# Shaping a minibinder against ribosomal protein S8

On ribosomal protein S8 from Thalassiosirales, this 64-residue minibinder covers a helix and its neighbouring strands, where aromatic and aliphatic side chains lie among charged ones. All structures and binding outcomes here are computed predictions, not experimental measurements.

Target sequence: MKNTIWNIATDLRNSQTSRRNFIFQPKTKLIVAFLNILWDEGFILGYKIYDSDPNLLKIFLKYKNGKPAMGSLKLISKPSHQIYYSASHLWKLDTKKSLIILTTHKGLMTIHECKQTHTGGKPLFIIK

Starting binder: QPGDEAVEVAKDGTIYFWDANGRRQALPANASEEELLRKARLFAAARRMPLEDAIRFLRLLLAQ

Predicted complex (target, then binder):
């Protein structure tokens, strides 16, 4: 089975390098949750359901001064190697220059949200 | 906020979104520049995004 998270990470990276204005991804709960985080952080302009196919999302990429608004995006967690961090361990991580997105029992969350809600999880993405 | 979707574009090109107070807002495809700017302010407030970005996004949605 394809890893949908790997696909969107690859597509975002490649498309921003190529300066595309938009990309398409499947409409799934996981993808929507991820895009909402990116939108809230100011990394994308927004997204909508694609007119011609309601199973697709059209995602509008954001650029500032000719550069992508989102820095490097790296997938941390792989299916074979997933590491759980408790809420207390998350407070020990240095996140000064990066945004960590985790999978949790409550869904996708930023490390800040995890800290605020005392929720642990498995790191999924890091954005620098 | 009431749905999973932040914005919806109808077949006639009308853009629908939820404002910061949870009210449904509509921006017609043929809206004046004044109406676009007014709706962009509501959208920017709802999404907590810069007004310039909200205007750019809404214009992109109207163009396609």

Each variant adds a mutation to the reference, the best binder so far, and is compared with it.

## M49R

Binder loop residue M49 only grazes target W39 and L45. What is the binding outcome of M49R?

A predicted improvement, and the variant becomes the reference. R49 sits near the like charge of target K62, which does not explain the gain.

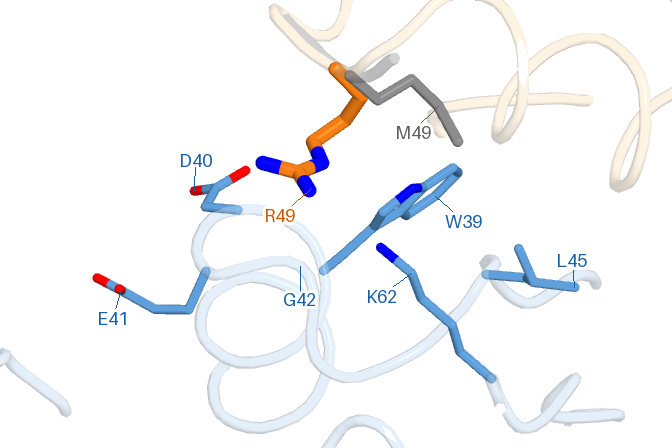
M49R, old side chain gray and new orange, with target W39, D40, L45 and K62 in blue. Throughout, dashed lines are the polar contacts of just the one model drawn; the text follows the consensus of the predictions, so the two can differ.

## A31P

Binder loop residue A31 has no lasting contact with the target. Would A31P make a stronger or weaker binder?

Neither: predicted binding is comparable, so A31 stays. Proline also makes no stable contact, which probably explains the indifference.

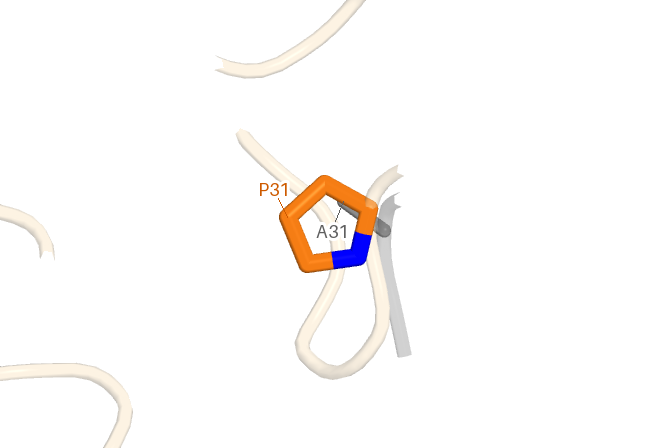
A31P, with no target residue close enough to draw.

## F57K

F57, in the binder's second helix, rests against target W39, L45, G46, Y47 and F60. Would F57K beat the reference?

Probably not; it is predicted to fall far short. No reliable bound arrangement emerges, likely because lysine brings a charge into a hydrophobic patch.

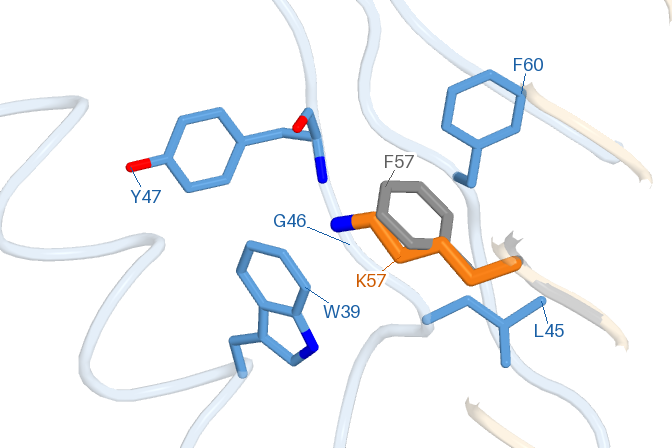
F57K overlaid on the reference pose, with target W39, L45, G46, Y47 and F60.

## A6P

Binder loop residue A6 touches target W39. What does A6P do to binding?

It improves predicted binding and is carried forward. P6 reaches target Y47 as well as W39. Proline's ring suits aromatic surfaces and may also steady the loop.

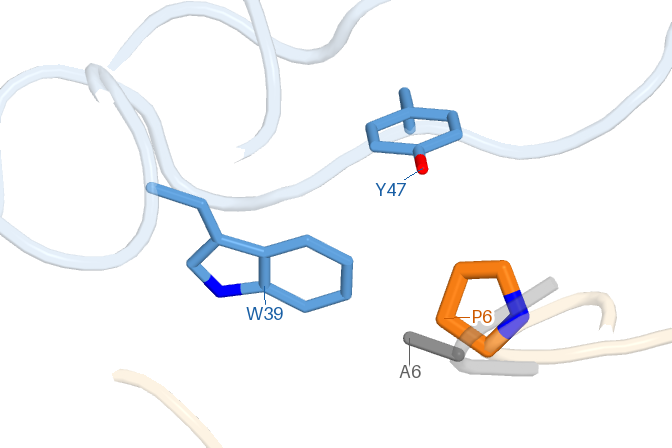
A6P beside target W39 and Y47.

## D4N

Nearby binder residue D4 makes no persistent target contact. Is the D4N variant stronger or weaker?

Much weaker, by prediction. N4 makes a backbone hydrogen bond to target N36, but binder P6 trades target W39 for I49. Binder E5 leaves target I49, and binder D53 stops packing against target K62. This rearrangement seems to cost more than the bond repays.

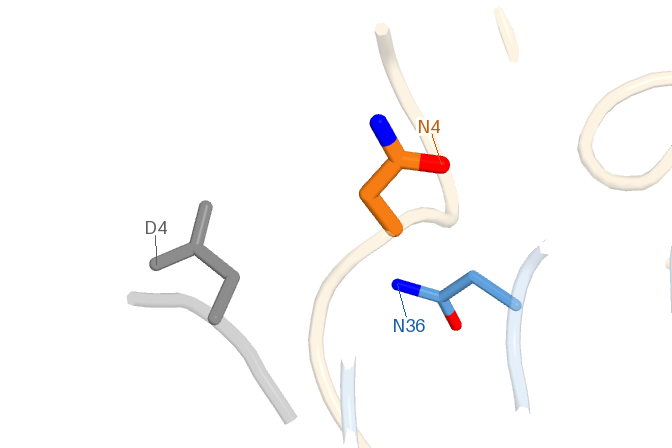
D4N near target N36, with the earlier binder overlaid on the new pose.

## F57I

Binder F57 lies on the patch around target W39, L45 and F60. Would F57I, still hydrophobic, outdo the reference?

Probably not; computed binding is far worse, with no dependable placement on the target. A short, branched side chain apparently cannot replace the flat ring.

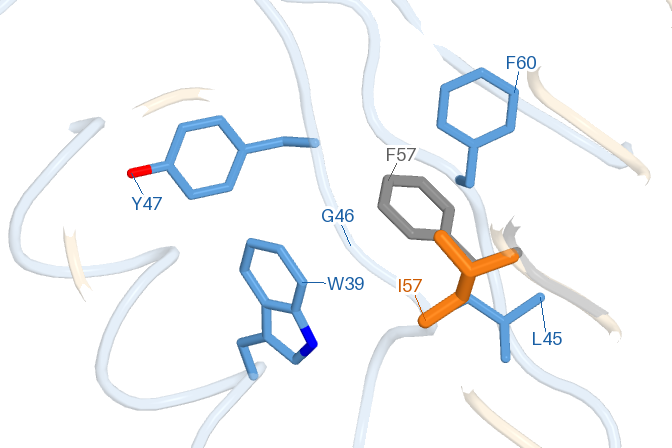
F57I overlaid on the reference pose, with target W39, L45, Y47 and F60.

## R49K

In the current reference, binder R49 lies against target W39 and hydrogen-bonds to the backbone of target D40, still near K62. What follows from R49K?

A large predicted reduction. K49 still touches target W39 but bonds to that residue's backbone instead, while binder E5 and D53 lose packing with target I49 and K62, respectively. Arginine's broad guanidinium group seems to matter beyond its charge.

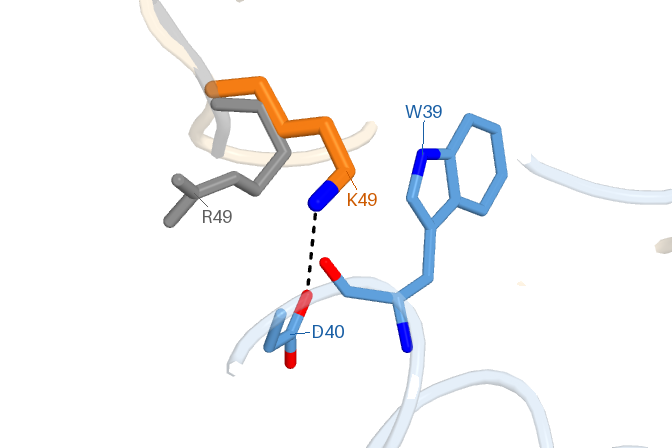
R49K near target W39 and D40, with the earlier binder overlaid on the new pose.

## D53Y

D53, in the binder's second helix, touches target L45 and forms a salt bridge with target K62. Would D53Y strengthen or weaken binding?

It is predicted to weaken it greatly, and no convincing complex emerges. Tyrosine cannot keep the salt bridge, and its bulk may add to the cost.

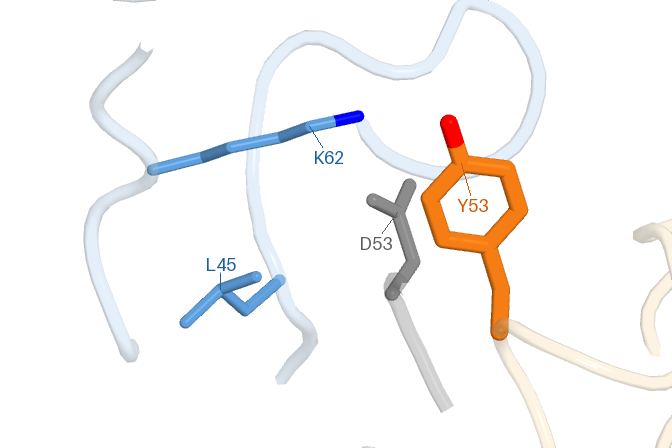
D53Y beside target L45 and K62.

## Q64D

The binder's last residue, Q64, touches and hydrogen-bonds to target K58. If built, would Q64D surpass the reference?

Probably not; it is expected to trail badly. D64 gains salt bridges with target K48 and K58 and touches F60, but approaches the negative target D51. Elsewhere, contacts shift: binder P6 leaves target W39, and binder D53 leaves target L45. Repulsion and rearrangement may outweigh the bridges.

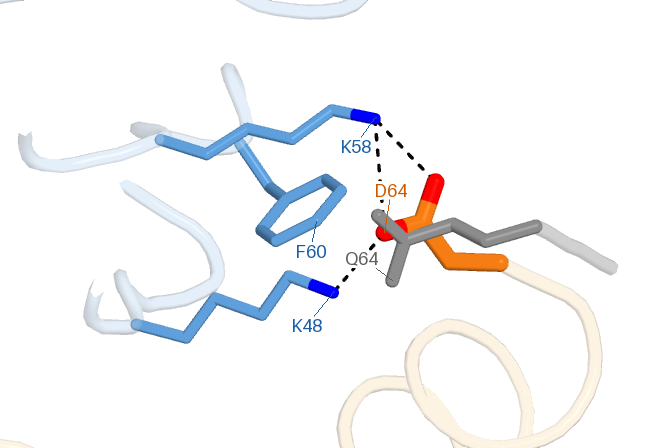
Q64D with target K48, K58 and F60.

## L60W

L60, in the binder's second helix, leans on target F60. How does L60W affect binding?

Predicted binding drops sharply, and the binder's placement becomes uncertain. Tryptophan is probably too large for this space.

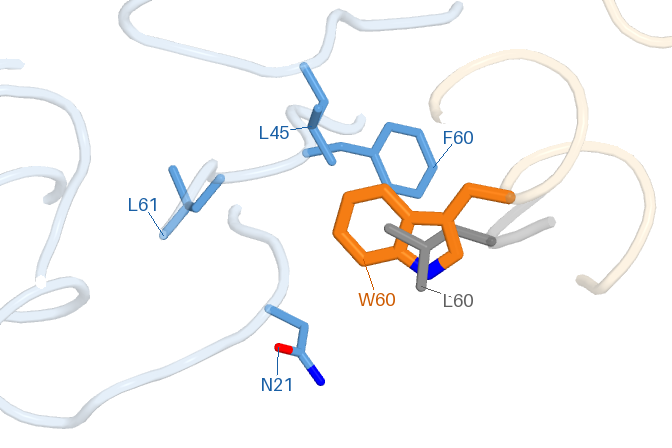
L60W among target N21, L45, F60 and L61.

## F43L

F43, in the binder's first helix, contacts target W39. Would you call F43L stronger or weaker?

Stronger, by prediction, and it becomes the reference. L43 still touches target W39. Binder P6 moves from W39 to target I49 and L57, while binder V7 takes up W39. A smaller residue may let this loop settle better, although binder E5 and D53 lose some packing.

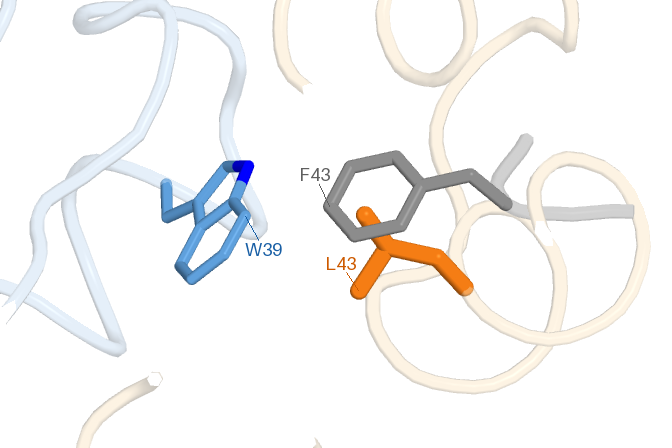
F43L beside target W39.

## V9I

V9, in the binder's first strand, brushes target K48 and D51. Would V9I bind better than the reference?

Probably not; it is predicted to fall short. I9 does pack against target K48, so the contacts leave the loss unexplained.

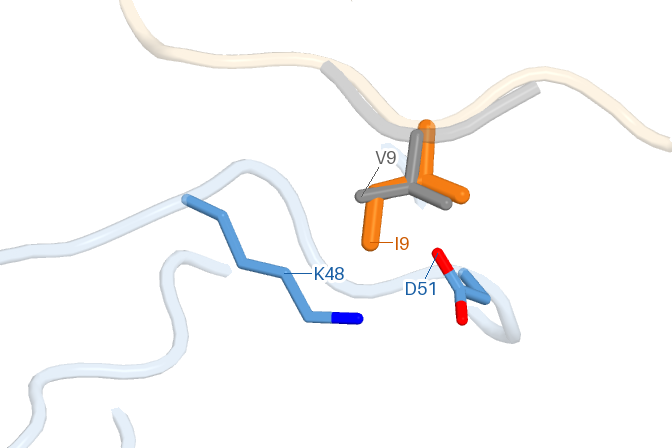
V9I near target K48 and D51.

## L43V

Binder L43 rests on target W39. What is the outcome of shortening it with L43V?

A predicted improvement, which is kept. V43 scarcely reaches target W39, so added contact is not the explanation. The trend from phenylalanine through leucine to valine suggests that less bulk eases the fit.

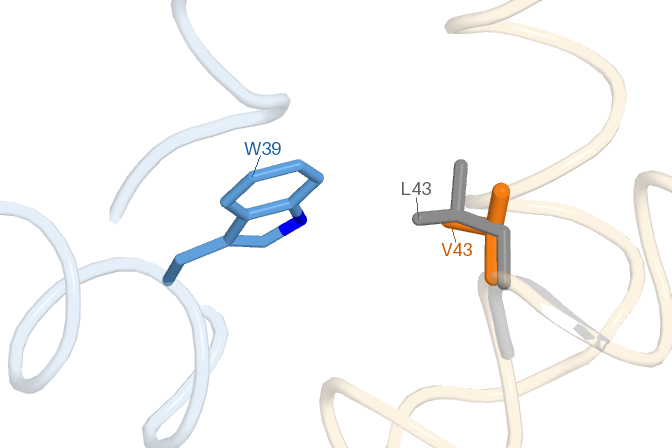
L43V beside target W39.

## R49E

Binder R49 now touches target W39, D40 and G42, bonding to the D40 backbone near the positive target K62. Does R49E give a stronger or weaker binder?

A far weaker one in the prediction, without a trustworthy bound structure. Glutamate might suit target K62, but it cannot donate arginine's hydrogen bond and probably repels target D40.

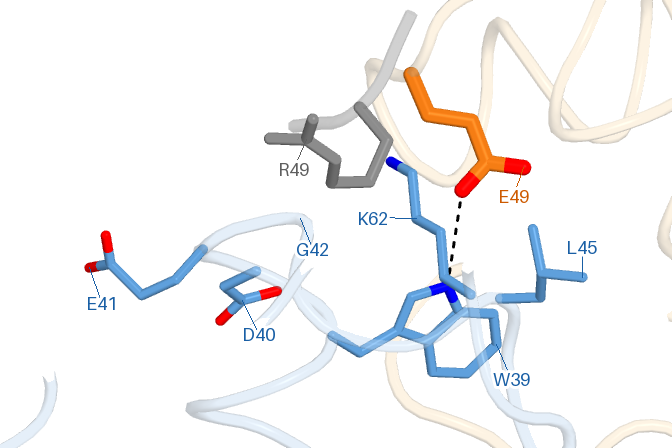
R49E with target W39, D40, E41, G42 and K62.

## R47N

R47, in the binder's first helix, lies against target W39, hydrogen-bonds to N36 and forms a salt bridge with D40. Would R47N overtake the reference?

Probably not; modelled binding is far poorer. N47 keeps only the contact with target W39, presumably lacking the reach and charge for the rest.

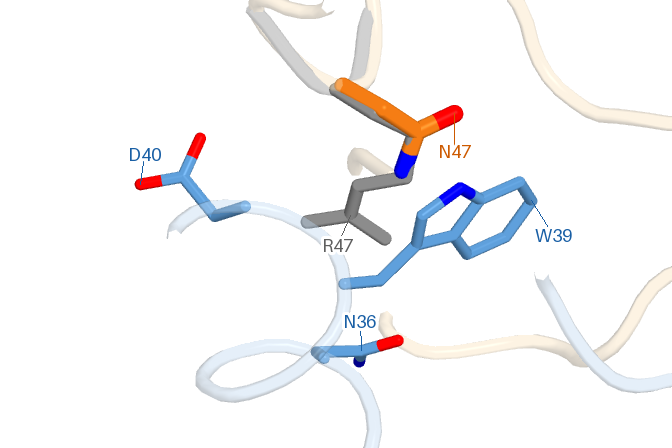
R47N with target N36, W39 and D40.

## L60I

Binder L60 sits against target F60. What does L60I do to binding?

No meaningful shift is predicted, so L60 stays. I60 preserves the contact, and binder R47 gains a hydrogen bond to the backbone of target N36. The position appears to tolerate an aliphatic side chain of equal size.

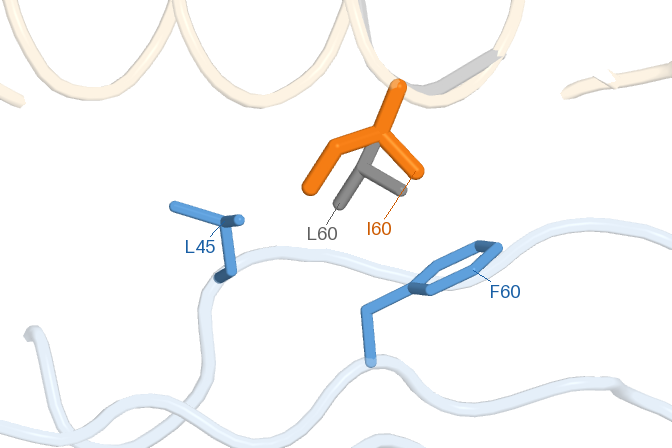
L60I beside target L45 and F60.

## F57W

Binder F57 spans target W39, L45, G46, Y47 and F60. Would the larger ring system of F57W bind more strongly or more weakly?

More weakly, as computed. W57 stays on the patch but misses target Y47, and binder L60 loses target F60. An aromatic group seems to suit the site, but this one probably crowds it.

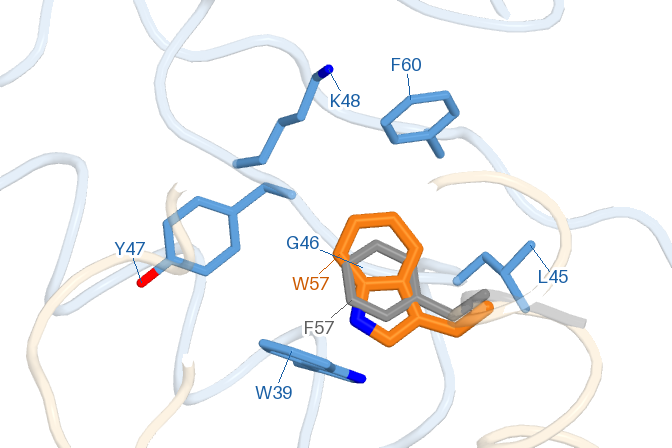
F57W among target W39, L45, Y47, K48 and F60.

## F57D

Binder F57 still covers the patch from target W39 to F60. Would F57D improve on the reference?

Probably not; it is predicted to be far worse, with no credible docked arrangement. Aspartate removes the ring, and its charge is likely costly to bury.

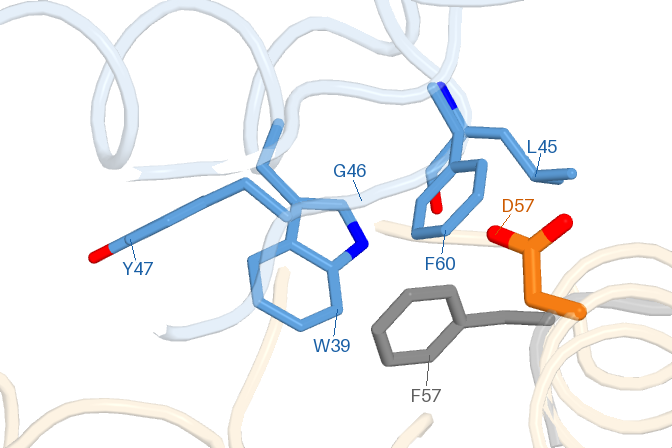
F57D overlaid on the reference pose, with target W39, L45, Y47 and F60.

## A46L

A46, in the binder's first helix, just skims target D40. What is the binding outcome of A46L?

No appreciable predicted change, so A46 stays. Leucine likewise only skims target D40, suggesting that its extra carbons find little to hold.

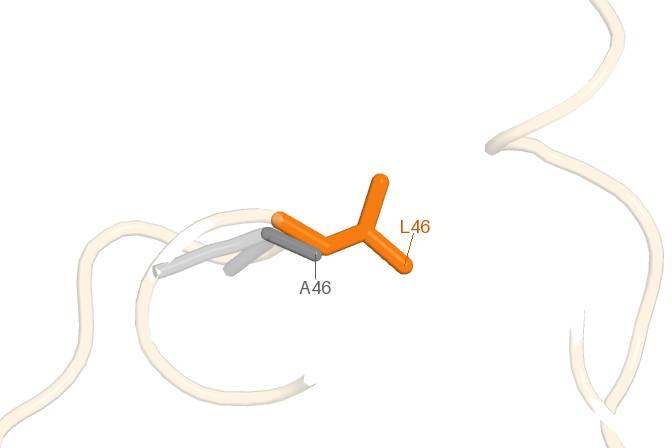
A46L, with no target residue close enough to draw.

## What this target wants from a binder

The best design carries A6P, F43V and M49R. It is predicted to bind far better than the start, with a confidently modelled interface.

Final binder: QPGDEPVEVAKDGTIYFWDANGRRQALPANASEEELLRKARLVAAARRRPLEDAIRFLRLLLAQ

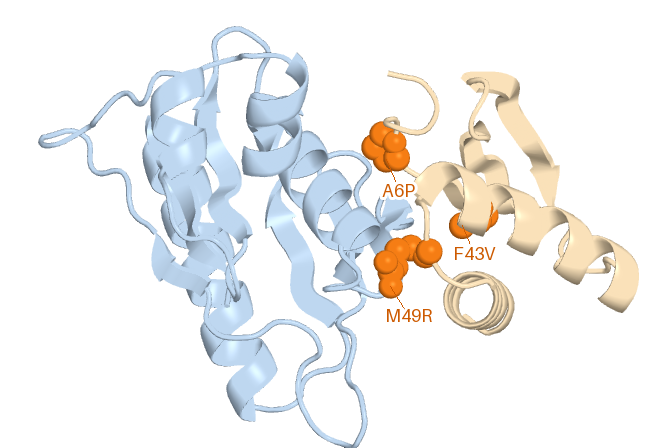
The final complex, target pale blue and binder pale orange, with side chains changed from the start as orange spheres.

The predictions favor a hydrophobic centre built on binder F57, covering target W39, L45, G46, Y47 and F60. Leucine or isoleucine at binder position 60 meets target F60, alongside binder L61. Binder P6 and V7 hold the opening loop against target Y47, K48 and I49, and valine does best of the residues tried at binder position 43.

Around that centre, they favor arginine at binder positions 47 and 49, engaging the side chain and backbone of target D40, and aspartate at 53, facing target K62. They disfavor charged, branched or larger replacements at binder position 57, large aromatics at 53 or 60, and isoleucine at 9. Binder D4 and Q64 are best kept too: a new hydrogen bond or salt bridge can accompany much weaker predicted binding when packing shifts elsewhere.